The target is a bacterial polymerase beta nucleotidyltransferase domain-containing protein: MTEIIPLKHYHFLGELVSLPFVEAVYLFGSRARGDHRERSDIDLAVFCPSASAQDWLQVLAIVEQADTLLTIDCVRLDAEPENSPLRAAIERDKKVLYER

The starting design is a 94-residue minibinder: HEREHEGERERERDREFERELEKAIERALRNMRQVLVGEGDPELLQLYQRVVAALGPEGKYQMYLHEKRFQRLIVEDSAEFRRILEEILREAQQ

Predicted complex (target, then binder):
């Protein structure tokens, strides 16, 4: 619970959800499962099926400039094949940070 | 005995660093693929996948080092990115 609260306070999340083409943002990985360490990556899955490649680069720029030393791993969920193991793991673990 | 124990801790740290680097490399390769999906050029995406399949660890590491440059090329000059991929593939198939 405490880790979710700090993530909700990051400016980068506000910036991501303000983008008109972003439809959802999920947390996944160890932080979503609750088995993370303090220095664990922040793993985000973003659903943006209408985004161009340039729009996606805007998402990547936002997370790169985030005011944190933690690595933010940002996966474009709609670009993952439906049968990919990564997509299955995301769907299994995901916690909703934003849905339109 | 203390030196032996110290040597094992160094080797374990080295193995962990290598695993983290491999993870970072694979993440970079995925990130570039996802930008390519958004570009909407299936032939370029197929070429990229052939290149990644042909590369060994050093080649993948070079892709990782250039990740941000390649992401920009995919969007701004995909023809140049295609030429780079064709050169990499040719070299990997020697």

The target site combines a helical face (A53, Q54, W56, L57, L60, E64), a strand (D73 to R76), and nearby D41, A79, E80 and L86. The binder meets it with helices 1 and 3. All structures and binding changes here are computational predictions, not observations. Each design is built on and compared with the reference, the best so far.

What does Q34->N/V35->A do to the starting design?

Result: The modelled interaction gets stronger, and this becomes the reference. Binder Q34 lay against target V75, R76 and A79, hydrogen-bonding to R76 and E80. N34 instead rests on target W56 and R76, bonding to R76 through its own backbone. Binder V35 leaned on target L57, which A35 only grazes. Binder N31 reaches target L60, although R27 loses its salt bridge to target D41. Smaller side chains may let helix 1 settle closer.

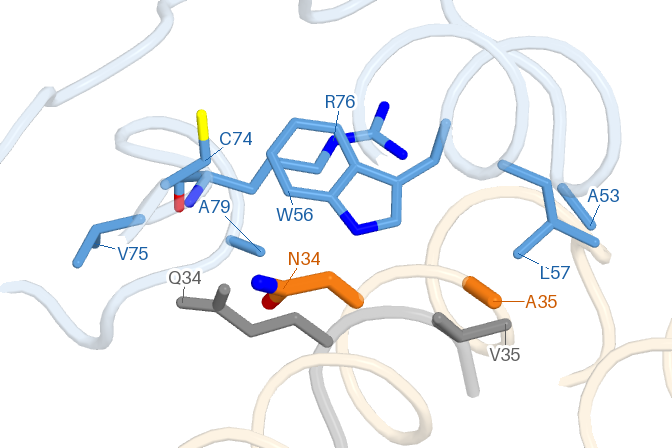
Q34->N/V35->A near target W56, L57 and R76, with old side chains gray, new ones orange and target residues blue. These views use one predicted model apiece and draw its polar contacts as dashes; the text goes by what most predictions agree on, which may be fewer bonds.

How does R27->T/A35->I fare?

Result: Modelled binding weakens. Binder T27 keeps little of the arginine's contact with target D73, while I35 presses against target A53, W56, L57 and L60. Added hydrophobic contact need not help: isoleucine may crowd this face, or shortening residue 27 may outweigh any gain.

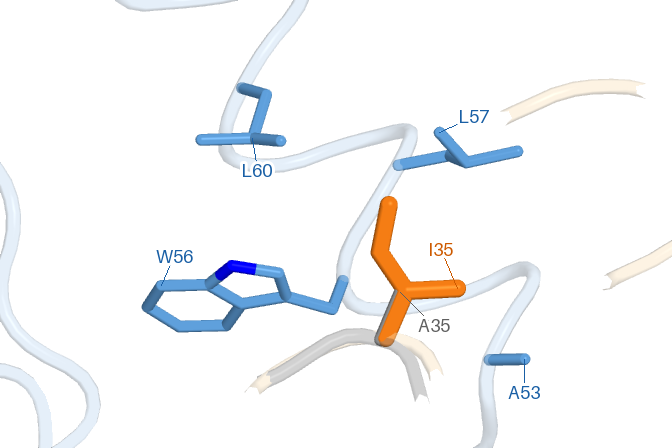
A35->I with target A53, W56, L57 and L60.

What follows from R27->M/E39->I?

Result: The modelled interaction becomes much weaker. Binder M27 adds target F28 and V75 to the D73 contact, and I39 loses the glutamate's faint touch on target A53. The binder shifts, breaking salt bridges from its K23 and R30 to target D41 and D73, and lifting its N31 off target L60. Those losses probably exceed the gains.

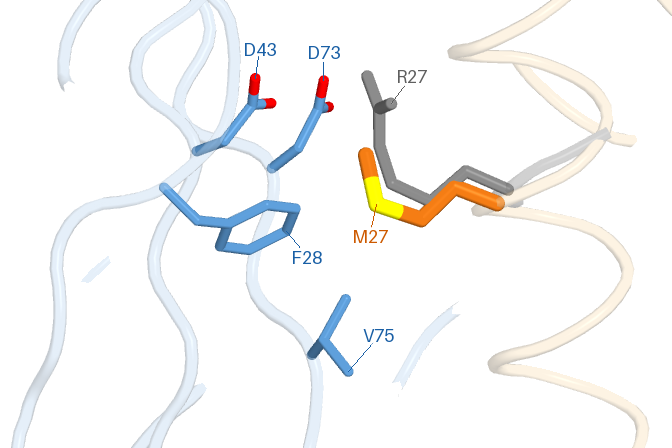
R27->M with target F28, D73 and V75, the old binder overlaid on the new pose.

What happens with K68->S/I74->M in helix 3?

Result: Predicted binding falls sharply. Binder S68 cannot replace the lysine's salt bridge to target E64, and M74 gives up a marginal contact with target A53. Binder V75 also leaves target L57. Although binder A35 and E39 settle against target A53, helix 3 seems to lose an anchor.

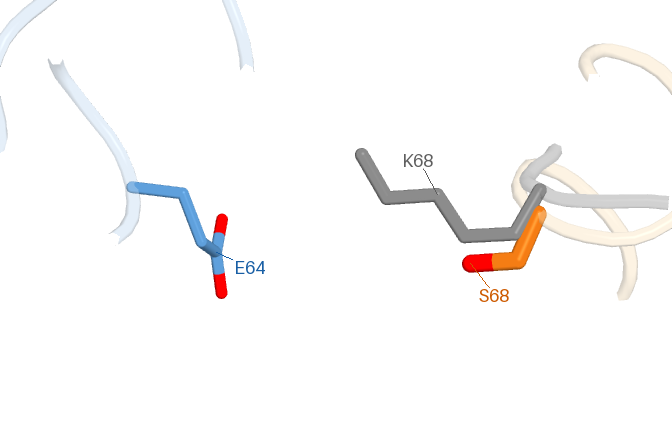
K68->S with target E64.

How does R27->K/V75->L compare?

Result: This design is far weaker in the model. Binder K27 trades contact with target D73 for a hydrogen bond to the target's I72 backbone. Binder L75 keeps target Q54 and L57 but loses A53. These modest differences do not readily explain so large a drop.

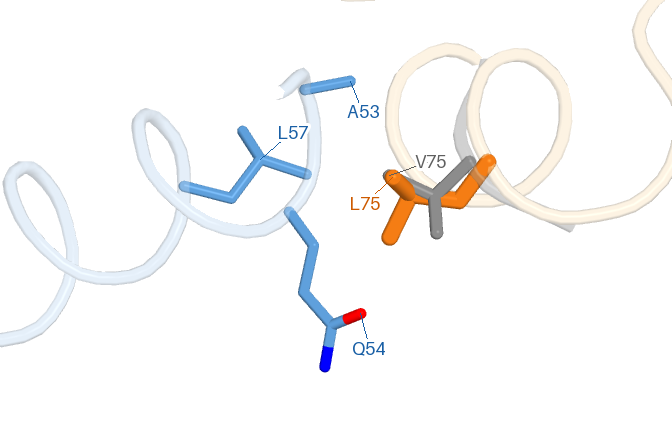
V75->L with target A53, Q54 and L57.

What is the effect of N34->V/A35->P?

Result: The modelled interaction weakens greatly, and the binder cannot be placed reliably. Its N34 and A35 had faced target W56, with N34 also bonding to target R76. Proline lacks the amide hydrogen a helix needs and valine branches near the backbone, so either could disturb this close approach.

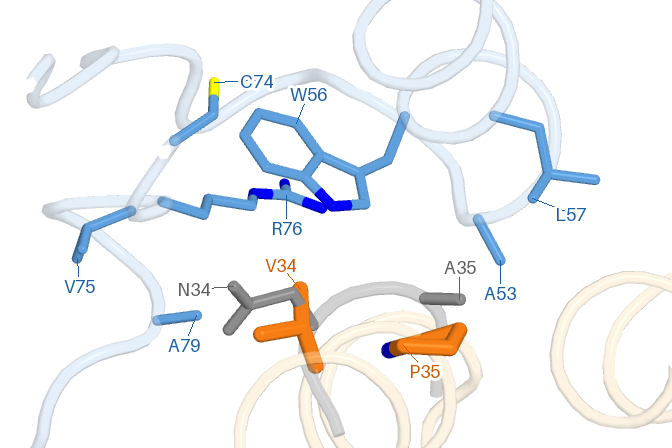
N34->V/A35->P with target W56, L57 and R76.

Where does R30->Y/G38->M lead?

Result: It gives a far weaker modelled interaction and an uncertain pose. Binder R30 had formed a salt bridge with target D73, which tyrosine cannot do. Binder G38 had bonded backbone to backbone with target A53, where methionine may not fit.

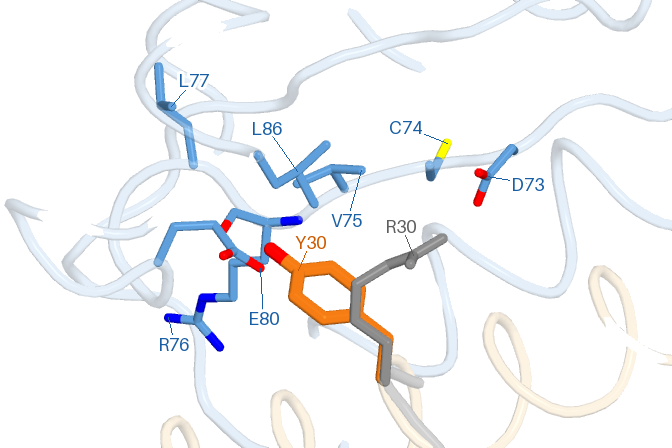
R30->Y overlaid on the reference pose, with target D73, V75 and L86.

What about H5->S/R30->Y?

Result: Predicted binding is again much weaker, with no dependable pose. Binder H5 had no lasting contact with the target, so suspicion falls on losing R30's charge pairing with target D73, though an effect of S5 on the fold remains possible.

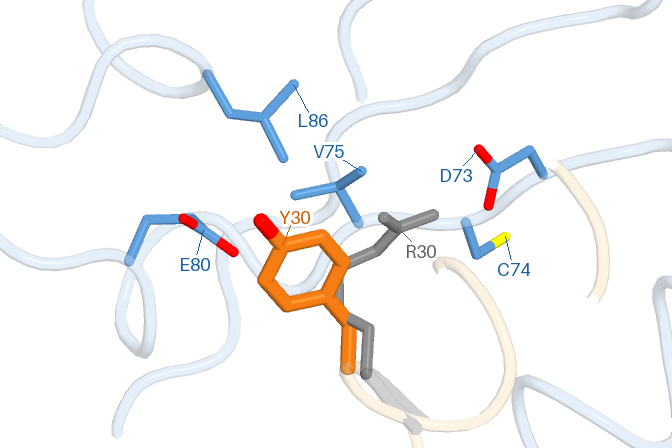
R30->Y overlaid on the reference pose, with target D73, C74 and V75.

How does the model respond to N34->L/E39->D?

Result: The interaction is predicted to weaken greatly, leaving the arrangement unclear. Binder E39 only brushed target A53, whereas N34 sat against target W56 and R76. Branched, nonpolar leucine may fit poorly there, and aspartate is a poorer helix former than glutamate.

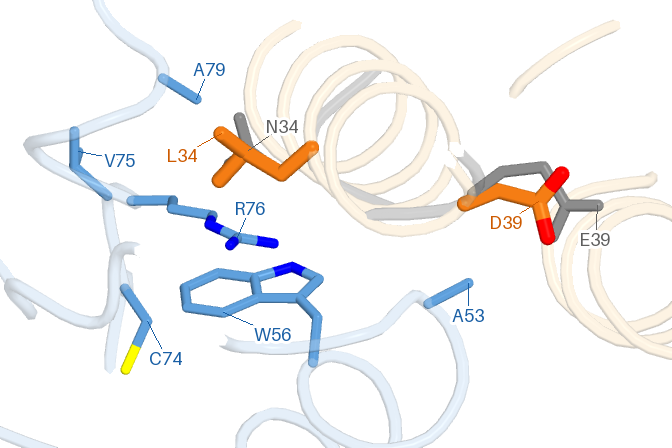
N34->L/E39->D overlaid on the reference pose, with target A53, W56 and R76.

What comes of A35->K/E39->R?

Result: Modelled binding drops steeply, and no convincing pose emerges. Both original binder residues lightly touched target A53, with A35 also near target W56 and L57. A long, charged lysine plausibly suits this nonpolar patch badly, though the arginine may contribute.

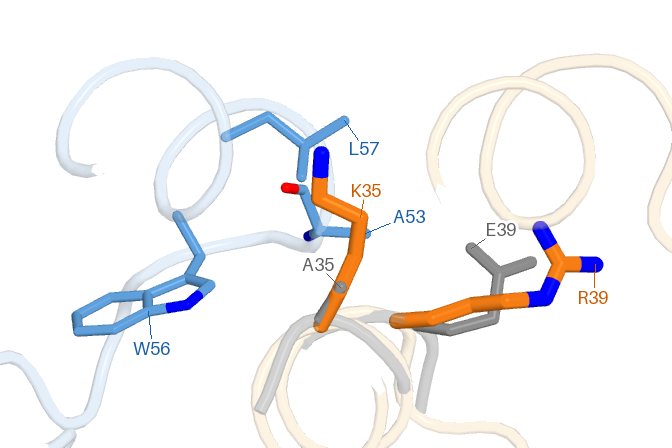
A35->K/E39->R overlaid on the reference pose, with target A53, W56 and L57.

What does R33->Q/A35->E do?

Result: The modelled interaction gets much weaker, and the binder's placement is doubtful. Neutral Q33 cannot keep the binder's salt bridge to target E80, while E35 would bring a charge toward target W56 and L57. Either could be costly.

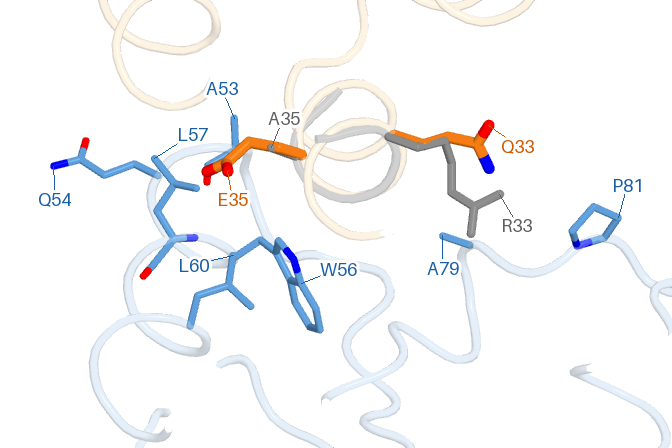
R33->Q/A35->E overlaid on the reference pose, with target W56, L57 and A79.

How does N31->L/G38->S turn out?

Result: A large loss of binding is predicted, without a trustworthy pose. Binder N31 had touched target L60, a seemingly good partner for leucine, but leucine cannot hydrogen-bond to the nearby target strand. Even serine may also be too large where binder G38 met the target's A53 backbone.

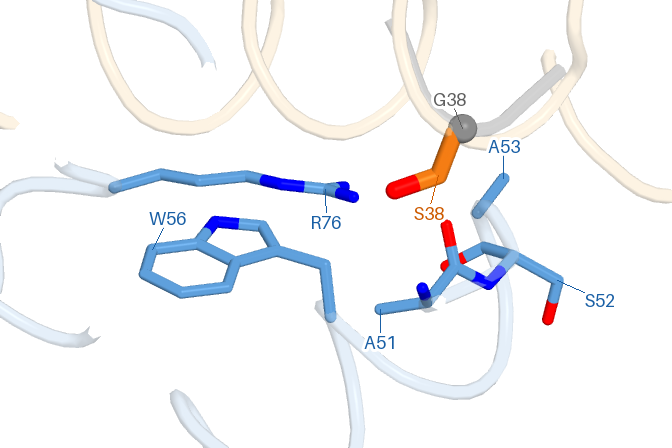
G38->S overlaid on the reference pose, with target S52, A53 and W56.

What happens with R30->D/E39->Q?

Result: Modelled binding is far weaker, and the pose is unresolved. Binder D30 would put a negative charge where arginine paired with target D73. Repulsion seems a likelier cause than the mild change at binder 39, which had hardly met target A53.

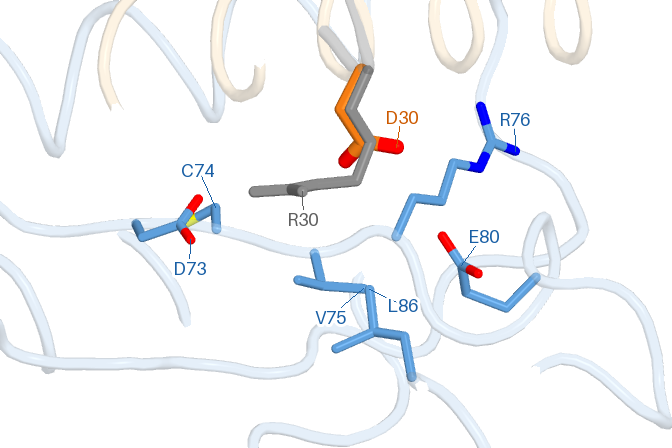
R30->D overlaid on the reference pose, with target D73, V75 and E80.

What is the effect of N31->H/N34->G?

Result: The modelled interaction strengthens, making this the new reference. Binder H31 keeps the contact with target L60, hydrogen-bonds to the target's C74 backbone, and bonds to target W56 through its own backbone. Binder G34 gives up side-chain packing but retains its backbone bond to target R76. Glycine may make room for histidine to bridge the target's helix and strand, although neither change is tested alone.

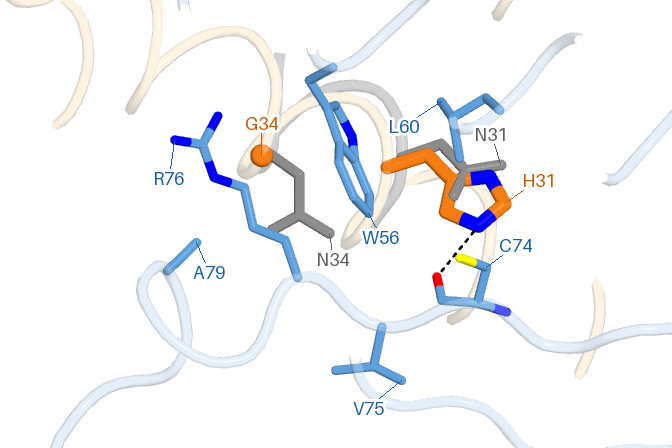
N31->H/N34->G with target W56, L60, C74 and R76.

How does A35->I/K68->Y fare?

Result: The model predicts weaker binding. Binder I35 fills in against target A53, L57 and L60, and Y68 replaces the salt bridge to target E64 with packing and a hydrogen bond. Binder H31 loses its bonds to target W56 and C74, and binder V75 leaves target Q54. Extra bulk may push the helices away.

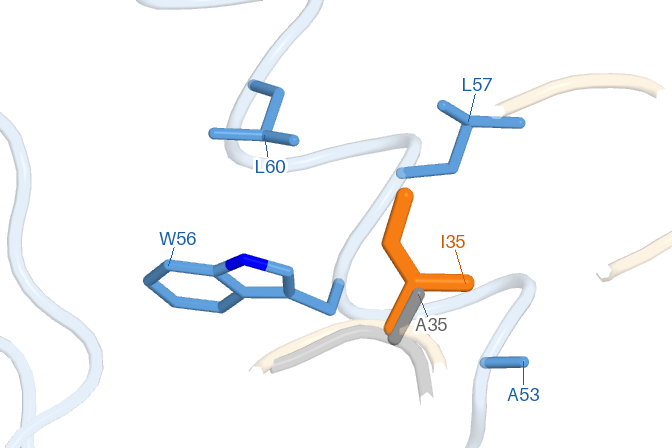
A35->I with target A53, W56, L57 and L60.

What does E39->L/E87->R do?

Result: The modelled interaction is essentially unchanged, so the reference stays. Binder L39 skims target A53 as glutamate did, and position 87 in helix 4 remains out of steady contact. Both appear peripheral, suggesting that partner changes drove the earlier losses involving binder 39.

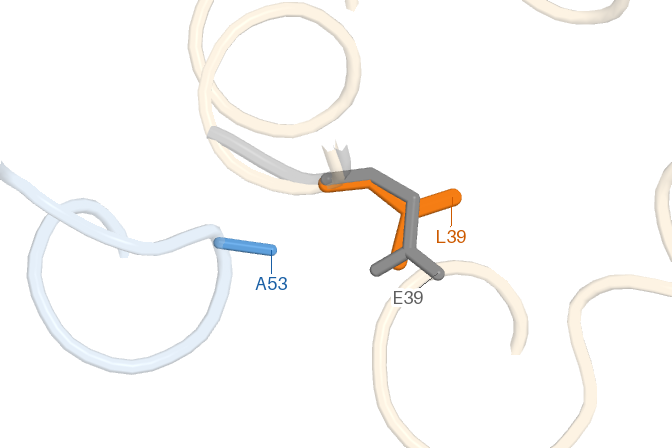
E39->L with target A53.

What follows from H31->Y/G38->A?

Result: The modelled interaction weakens sharply, with no reliable pose. Tyrosine is longer than binder H31 and may be unable to reproduce its bond to target C74. Alanine adds a methyl group where binder G38 approached target A53. Either could spoil a tight fit.

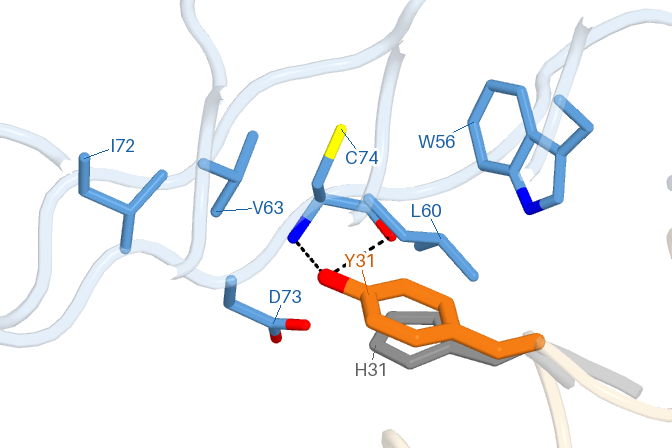
H31->Y overlaid on the reference pose, with target W56, L60 and C74.

The best design carries N31->H/Q34->G/V35->A relative to the start. Its predicted binding is far stronger, and its interface is modelled with confidence: HEREHEGERERERDREFERELEKAIERALRHMRGALVGEGDPELLQLYQRVVAALGPEGKYQMYLHEKRFQRLIVEDSAEFRRILEEILREAQQ

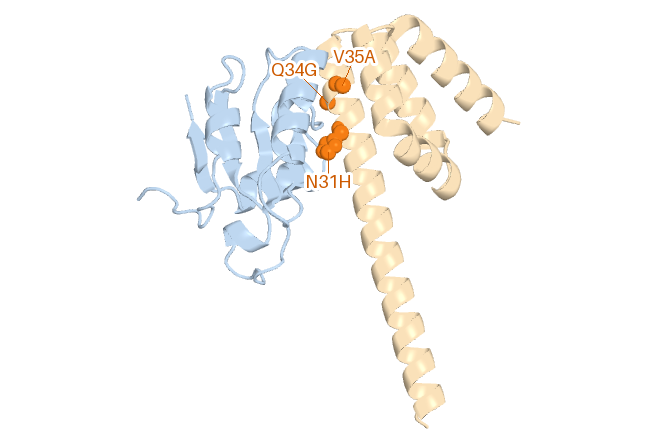
The final complex, with the target pale blue, the binder pale orange and side chains that differ from the start as orange spheres.

For this target, the predictions favor a closely seated helix 1 with small residues facing the surface: glycine at binder 34 by target R76, alanine at 35 by target W56 and L57, and glycine at 38 against target A53. Histidine at binder 31 links target W56, L60 and C74. Around this center, they favor positive side chains, with binder R27 and R30 at target D73, R33 at target E80, and K68 at target E64. Binder V37 covers target A79, while Q71 and V75 cover target L57.

Because the changes come in pairs, individual preferences are inferences. The predictions argue against bulk, charge or proline at binder 35, any side chain at 38, valine or leucine at 34, leucine or tyrosine at 31, and giving up the salt bridges for extra hydrophobic contact.